Side-chain changes in a nanobody against a Chloroflexota nucleotidyltransferase

The target is a nucleotidyltransferase from Chloroflexota, possibly a single domain of it: MERVRERLDEALKALATLDKLVGLPKPTDIERDAAIQRFEYTFEMTWKAAQAYITDQGLLEASSPKNVIRASFKAGLFDEETAEKFMRLVNDRNSTVHTYKEEFAIQLYTRLAGHAALLRLWLVEIQMRIE

The starting binder is a nanobody, numbered sequentially along the chain: QVQLAESGGGLVQAGGSLRLSCAASGRTDSLLGMGWFRQAPGKERDFVAGISLGTGNTYYADSVKGRFTITRDNYKNTLYLQMDSLKPEDTAVYYCKGYLATPGPSGDFDVWGQGTLVTVSS

The two are predicted to dock like this:
């Protein structure tokens, strides 16, 4: 439980840094690239917090982001429609490390506010369960 | 941004019932969840009950399970706590908490009401 609280706090702090950079009306290339890096870090912290929660509850350990999302859905943290949005978020995250084009980065940036809201939803549901 | 106002506190005898209300106003579409906490004199603020506004999941502290019921009125943006079978140890100031999708002005991801006093006499 204390390990889950520590990871949750780290993820919430990371999310706060991302929130400062999403939704800018005319981001510079630097601001856009920083937002994408914050998304990558925040996603990492978020799914690791969820993994810690799944482990703490004695559920089957999930070792990948997609399996942690599936485990979270089975545990009732969110509905199927939200789980599908998380799968698209993971695909965006994976694309940041394989192929980088300015065209993709510009399009990804327009989705980051929605992704941040989705990550927030996941963290709040965990937070309420460990209260 | 979001403002929370509690009401319904008061004095009640042990075994009695009371219903608390928490009215949410402002940017209420930014709320992902709501909950009740309580603070007895000289003690820390403790979780009582919560509800996820996205999933509808409800959560209860062990000390209140079976006695307290959290509900929400969608039309009034109001959270309720029905407290039955009240005990003297339930005496506390009860606070409403909102869980925010985006941080508030202070950078915090939560918002609190000012509290309502519940006193349970024996």
């Amino acid at each position: 439980m204390e390990r889950v609280r520590e990871r949750l706090d780290e993820a919430l702090k990371a999310l706060a840094t991302l929130d400062k950079l999403v939704g800018l009306p005319k981001p510079t290339d630097i601001e856009r690239d920083a937002a994408i890096q914050r998304f990558e870090y925040t996603f990492e912290m978020t799914w690791k917090a969820a993994q810690a929660y799944i482990t703490d509850q004695g559920l089957l350990e999930a070792s990948s982001p997609k399996n942690v999302i599936r485990a979270s859905f089975k545990a009732g943290l969110f509905d199927e429609e939200t789980a599908e949005k998380f799968m698209r978020l993971v695909n965006d995250r994976n694309s940041t490390v394989h192929t980088y084009k300015e065209e993709f980065a510009i399009q990804l940036y327009t989705r980051l506010a929605g992704h941040a809201a989705l990550l927030r939803l996941w963290l709040v549901e965990i937070q309420m369960r460990i209260e | 941004q979001v403002q929370l106002a509690e009401s319904g506190g008061g004095l009640v005898q042990a075994g009695g019932s009371l219903r608390l209300s928490c009215a949410a106003s402002g940017r209420t579409d930014s709320l992902l969840g709501m909950g009740w906490f309580r603070q007895a004199p000289g003690k820390e603020r403790d979780f009582v009950a919560g509800i996820s506004l996205g999933t509808g999941n409800t959560y209860y502290a062990d000390s209140v399970k079976g006695r307290f019921t959290i509900t929400r009125d969608n039309y009034k943006n109001t959270l309720y706590l029905q407290m039955d079978s009240l005990k003297p140890e339930d005496t506390a100031v009860y606070y409403c908490k909102g869980y925010l999708a985006t941080p508030g002005p202070s950078g915090d991801f939560d918002v609190w009401g000012q509290g309502t006093l519940v006193t349970v006499s024996s």

Every structure and outcome here comes from computational prediction, and none has been confirmed by experiment.

In the T102F mutant, the binder's predicted hold on the target is stronger than that of the starting design. T102, in CDR3, has no steady contact, and the larger phenylalanine only grazes target D19. So faint a contact does little to explain the gain. This mutant becomes the parent, the best design so far, on which further changes are made.

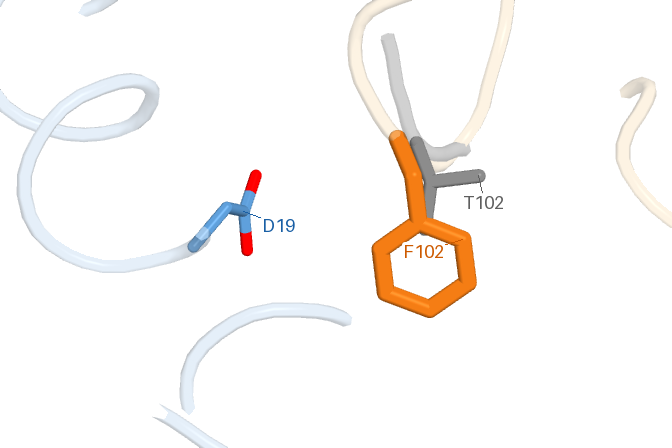
T102F beside target D19, with the old side chain in gray, the new one in orange and target residues in blue. Throughout, dashed lines are the polar contacts of just the one model drawn; the text follows the consensus of the predictions, so the two can differ.

Introducing G50E into CDR2 greatly lowers the predicted affinity. G50 lightly touches target M128. With glutamate, the binder adopts a different pose, in which E50 hydrogen-bonds to target T28, rests against I30 and lies near the like charge of E31. The original site probably cannot accommodate a long, charged side chain here. The parent keeps glycine.

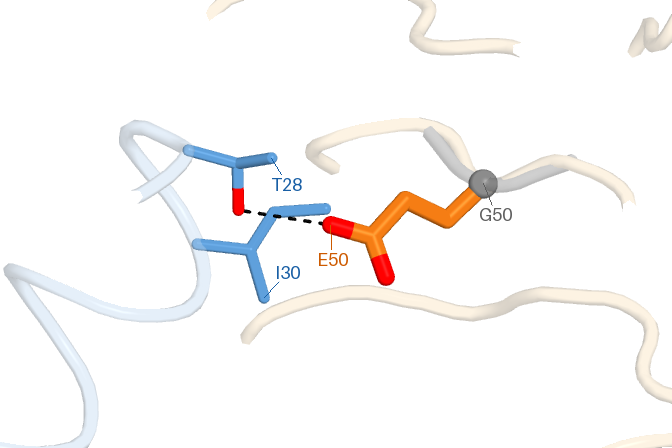
G50E with target T28 and I30, the old binder laid onto the new pose.

The predicted consequence of Y59E, also in CDR2, is much weaker binding. Y59 hydrogen-bonds to target E125 and R129 and lies against M128 and R129. With glutamate, the complex cannot be modelled reliably. Losing the ring and bringing a negative charge toward E125 are both plausible causes, and the change is dropped.

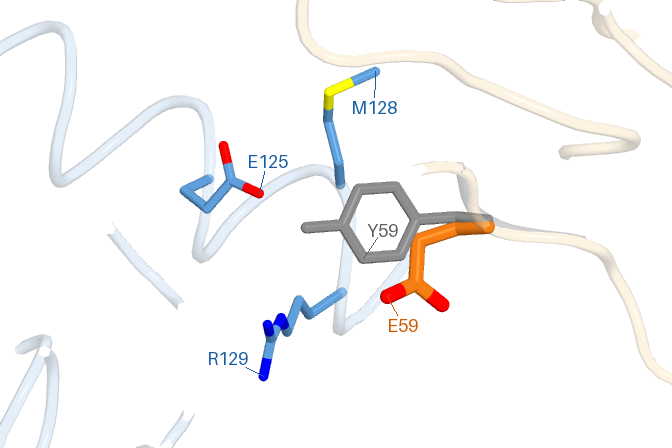
Y59E laid onto the earlier design's pose, with target E125, M128 and R129.

With Y59T, the binder's modelled hold is weaker. Threonine hydrogen-bonds to the backbone of target M128 but reproduces none of tyrosine's interactions. Binder T55 and N57 also lose their hydrogen bonds to target E125, and N57 its bond to the G76 backbone. New packing of binder N57 against target R129, and of F102 against target A117, apparently cannot compensate. A hydroxyl alone seems insufficient without the ring's reach, so Y59 stays.

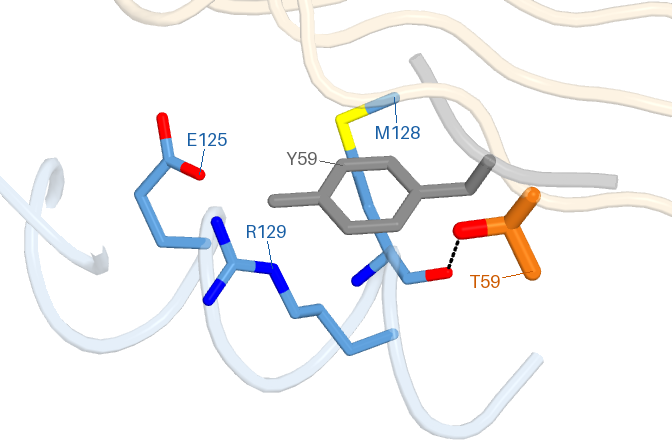
Y59T with target E125, M128 and R129.

Introducing M34I and K97Q together sharply lowers the predicted affinity. In the parent, M34 of CDR1 just brushes target M128, while K97 of CDR3 forms a salt bridge with target E131. The mutant has no dependable pose. Neutral glutamine cannot make that salt bridge, a plausible cause, but the two changes are not separated. Neither is kept.

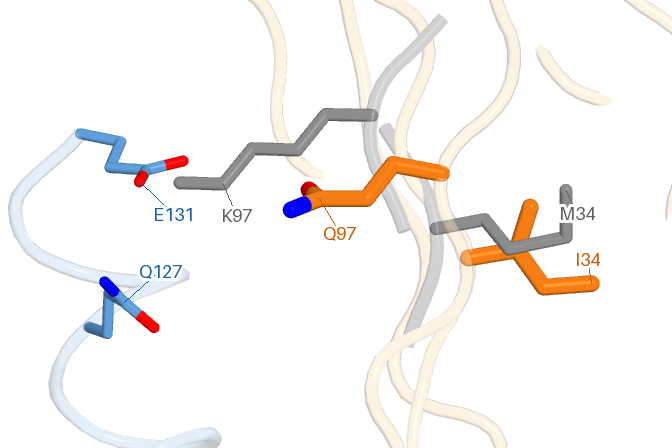
K97Q and M34I, with target Q127 and E131.

The expected consequence of F109L with D110E, both in CDR3, is weakened binding. F109 lies against target L12, L15, A16 and R120, and its backbone hydrogen-bonds to R120. Leucine retains only the packing with L12 and R120, although the backbone of binder A101 now bonds to R120. E110 loses aspartate's faint contacts with target R120 and Q127. Poorer coverage of the nonpolar patch may matter, but either change could be responsible, and both are discarded.

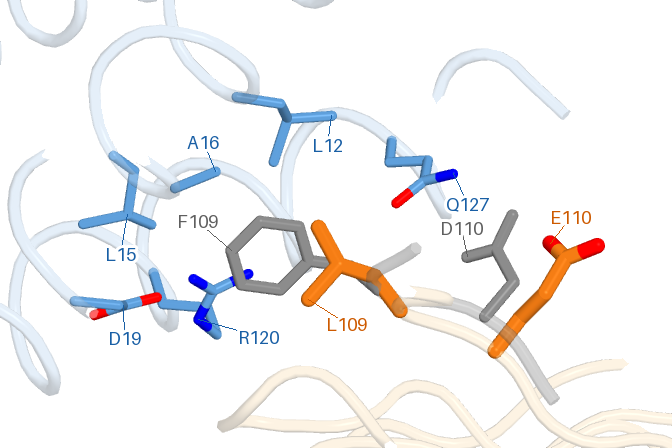
F109L and D110E with target L12, L15, A16, D19, R120 and Q127.

In the L32D mutant, the predicted hold is weaker. Like leucine, aspartate at this CDR1 position sits against target R120 and V124, and it adds a salt bridge with R120. Other contacts rearrange, with some new packing, but binder Y59 loses its hydrogen bond to target R129 and binder Y99 leaves target V124. The cost of stripping water from a charge beside valine may outweigh the salt bridge. L32 remains.

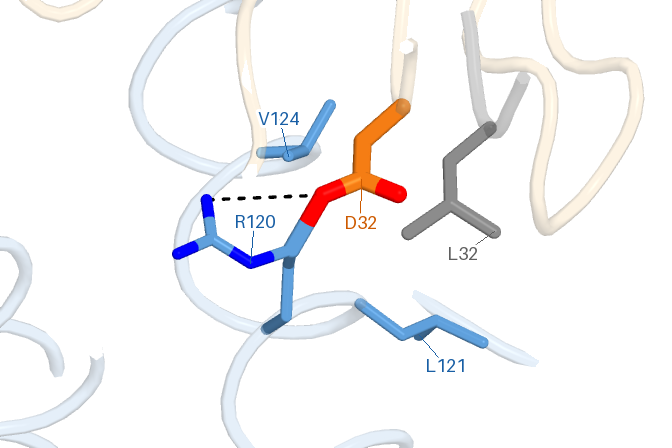
L32D with target R120, L121 and V124.

Introducing G50L and F109V lowers the computed affinity a great deal. No trustworthy pose emerges, so there are no new contacts to read. Leucine may crowd the spot where G50 approaches target M128, and valine may be too small for the patch that F109 covers around target L12, L15 and A16. Their shares in the loss are unknown, and the parent stands.

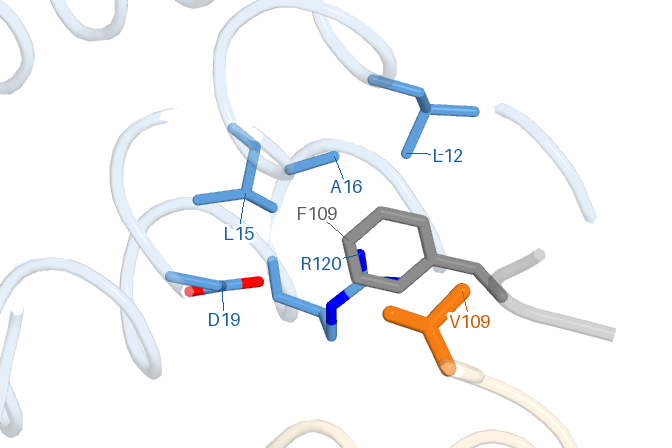
F109V with target L12, L15, A16, D19 and R120.

The predicted consequence of L32V is largely preserved binding. Valine keeps leucine's contacts with target R120 and V124, though binder Y99 loses its packing with V124. Set beside L32D, this suggests that nonpolar character matters more here than exact size. With no gain, the parent keeps leucine.

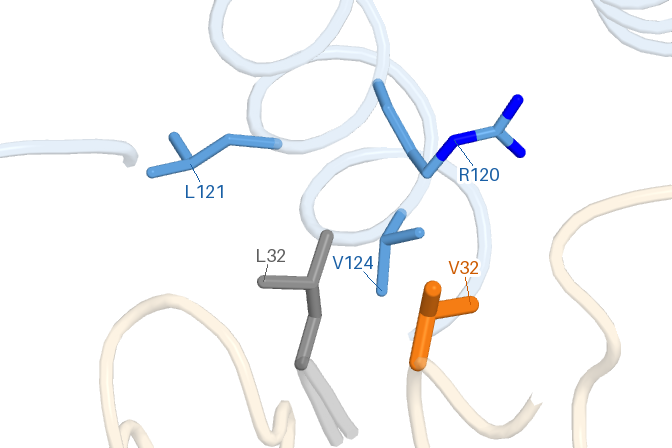
L32V with target R120, L121 and V124.

In the P103A mutant, the modelled hold is stronger. P103, in CDR3, rests against target A16 and D19. Alanine keeps the A16 contact and forms a backbone hydrogen bond to D19, while binder F109 loses its backbone bond to target R120. Proline has no backbone NH to donate, so replacing it may help by supplying one or by letting the loop settle differently. This mutant becomes the parent.

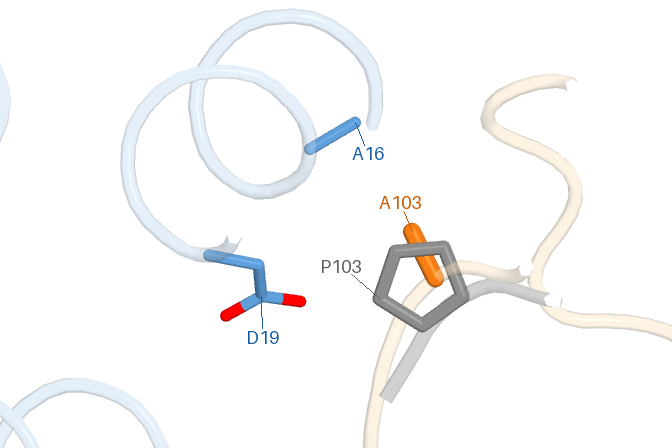
P103A with target A16 and D19.

Introducing T55R and L100W lowers the expected affinity. T55, in CDR2, touches and hydrogen-bonds to target E125. Arginine, despite its complementary charge, instead bonds to the backbone of target G76 and lies against F78. In CDR3, W100 keeps leucine's backbone bond to target R120. The pose shifts, and binder F109 loses target L12. Either bulky replacement could be the cause, and neither is carried forward.

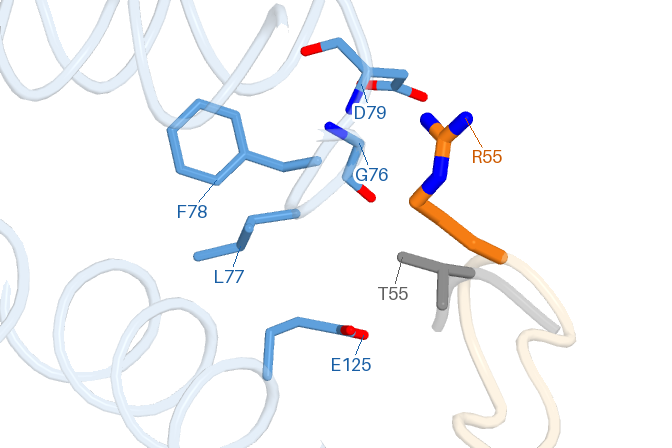
T55R with target G76, L77, F78, D79 and E125.

The predicted consequence of A103E with G107V, both in CDR3, is weakened binding. Glutamate loses alanine's contacts with target A16 and D19, perhaps repelled by the latter. Position 107 trades a glancing contact with target A16 for one with D19. Binder F102 finds target L15, V22 and A116, but binder T55 loses its grip on target E125. The loss cannot be assigned to one change, and both are dropped.

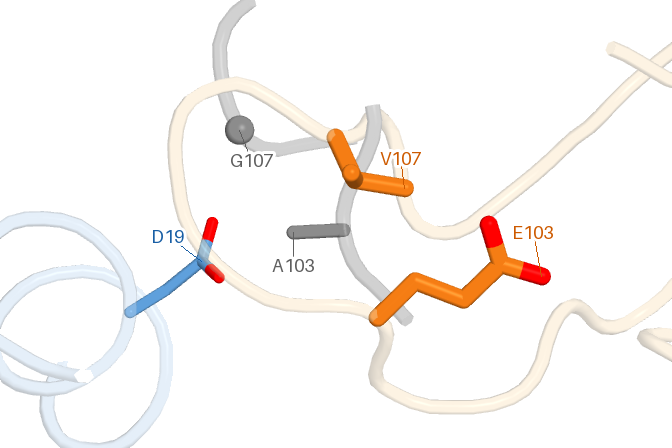
A103E and G107V with target D19, the old binder laid onto the new pose.

In the mutant carrying G54V and D108S, the predicted hold is stronger. G54, in CDR2, has no steady contact, whereas valine nestles against target L121, a natural nonpolar partner. Position 108, in CDR3, has no steady contact before or after. Binder L32 now also reaches L121 and binder D110 hydrogen-bonds to target Q127, while A103 loses target A16 and D19. Covering L121 is an attractive explanation, but removing the charge at 108 may contribute too. Both changes enter the parent.

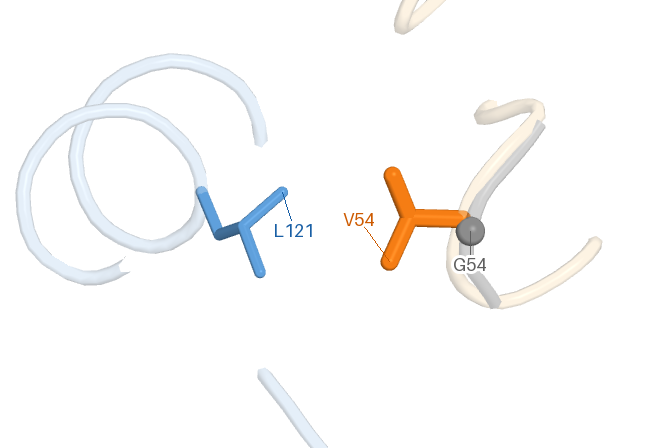
G54V with target L121.

Introducing Y99F into CDR3 greatly lowers the modelled affinity. Phenylalanine still lies against target V124, Q127 and M128, but loses tyrosine's packing and hydrogen bond with E131. The salt bridge from binder K97 to E131 also disappears, as does the bond from binder D110 to Q127, although A103 regains target A16. Only a hydroxyl has been removed, so it probably helps organize the polar network around E131. Y99 stays.

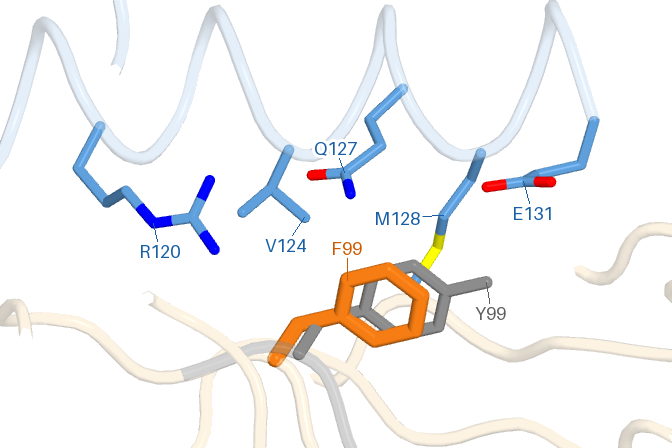
Y99F with target R120, V124, Q127, M128 and E131.

The predicted consequence of M34Y is essentially unchanged binding. Tyrosine, like methionine, only skims target M128, so this side chain appears to contribute little directly. That makes K97Q the likelier culprit in the earlier M34I and K97Q mutant, although isoleucine is never tested alone. The parent keeps methionine.

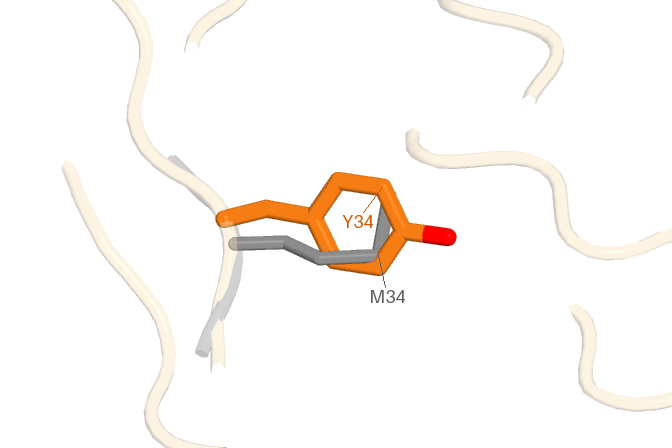
M34Y, with no target residue close enough to be drawn.

In the F102T mutant, which restores the starting residue, the computed hold is about the same. Both side chains rest against target D19. Binder A103 recovers its contacts with target A16 and D19, while Y99 loses its packing with target E131 and D110 its bond to target Q127. The earlier benefit of phenylalanine thus seems to depend on the rest of the binder. F102 is retained.

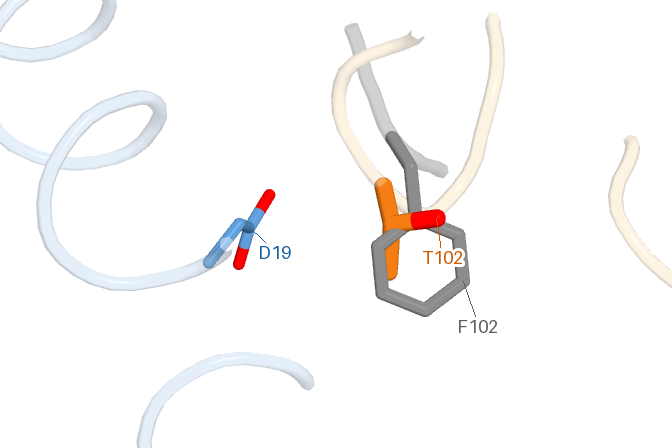
F102T with target D19.

Introducing F102L and F109D sharply lowers the predicted affinity. L102 barely reaches target D19 and R120. D109 forms a salt bridge with R120 but gives up the ring's packing against it and target L12, L15 and A16. Binder L32, T55 and Y99 also lose packing, while the A101 backbone gains a bond to R120. Since position 102 tolerates threonine, uncovering the nonpolar patch is the likelier cause, though it is not isolated. Neither change is kept.

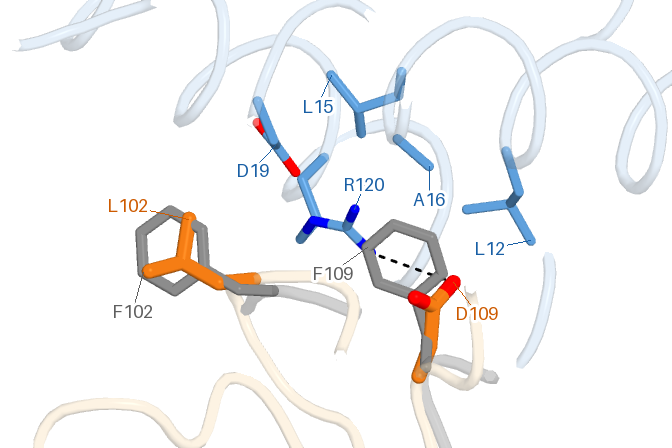
F109D and F102L with target L12, L15, A16, D19 and R120.

The expected consequence of L32R is weakened binding. Leucine sits against target L121 and V124, whereas arginine merely brushes V124. Binder Y59 loses its bond to target R129, D110 its bond to target Q127, and Y99 its packing with V124. Both charges fare worse here while valine is tolerated, which points to a nonpolar preference. The parent is unchanged.

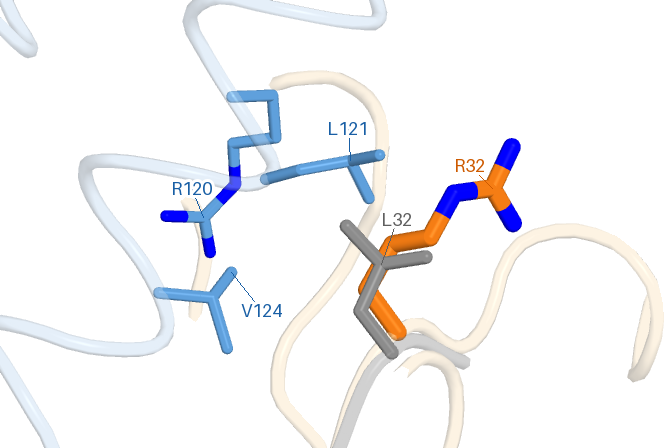
L32R with target R120, L121 and V124.

The best design overall carries G54V, T102F, P103A and D108S. It is predicted to bind far better than the starting nanobody, with a confidently modelled interface. Its sequence is: QVQLAESGGGLVQAGGSLRLSCAASGRTDSLLGMGWFRQAPGKERDFVAGISLVTGNTYYADSVKGRFTITRDNYKNTLYLQMDSLKPEDTAVYYCKGYLAFAGPSGSFDVWGQGTLVTVSS

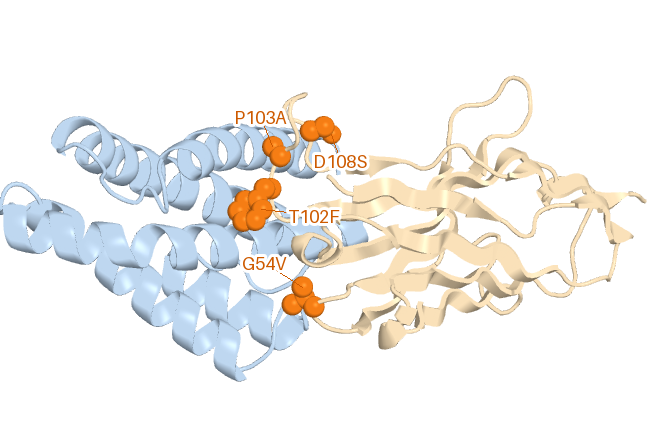
The final complex, with the target in pale blue, the binder in pale orange and side chains that differ from the start as orange spheres.

The predictions favor a binder that covers the target's helical stretch from R120 to R129 and anchors E131 just beyond it. Tyrosines at binder positions 59 and 99 have the clearest support, each combining ring packing near target M128 with hydrogen bonding. Y59 engages target E125 and R129, with the small polar S52 and T55 also bonding to E125. Y99 engages target E131, together with the positive charge of K97 and the framework rings F37 and F47.

Nonpolar side chains are favored around target L121 and V124: leucine or valine at binder position 32, and valine at 54, whose gain comes jointly with D108S. A large aromatic at 109 appears to suit target L12, L15 and A16, although every replacement there accompanies another change. Near target D19, alanine is preferred to proline at 103, while 102 ends up accepting phenylalanine or threonine.

The predictions argue against replacing either tyrosine, putting a charge at 32, or enlarging G50, and more tentatively against neutralizing K97 or lengthening T55. They also discourage trading nonpolar packing for a salt bridge to target R120, since both mutants that gain this bridge are predicted to bind more weakly.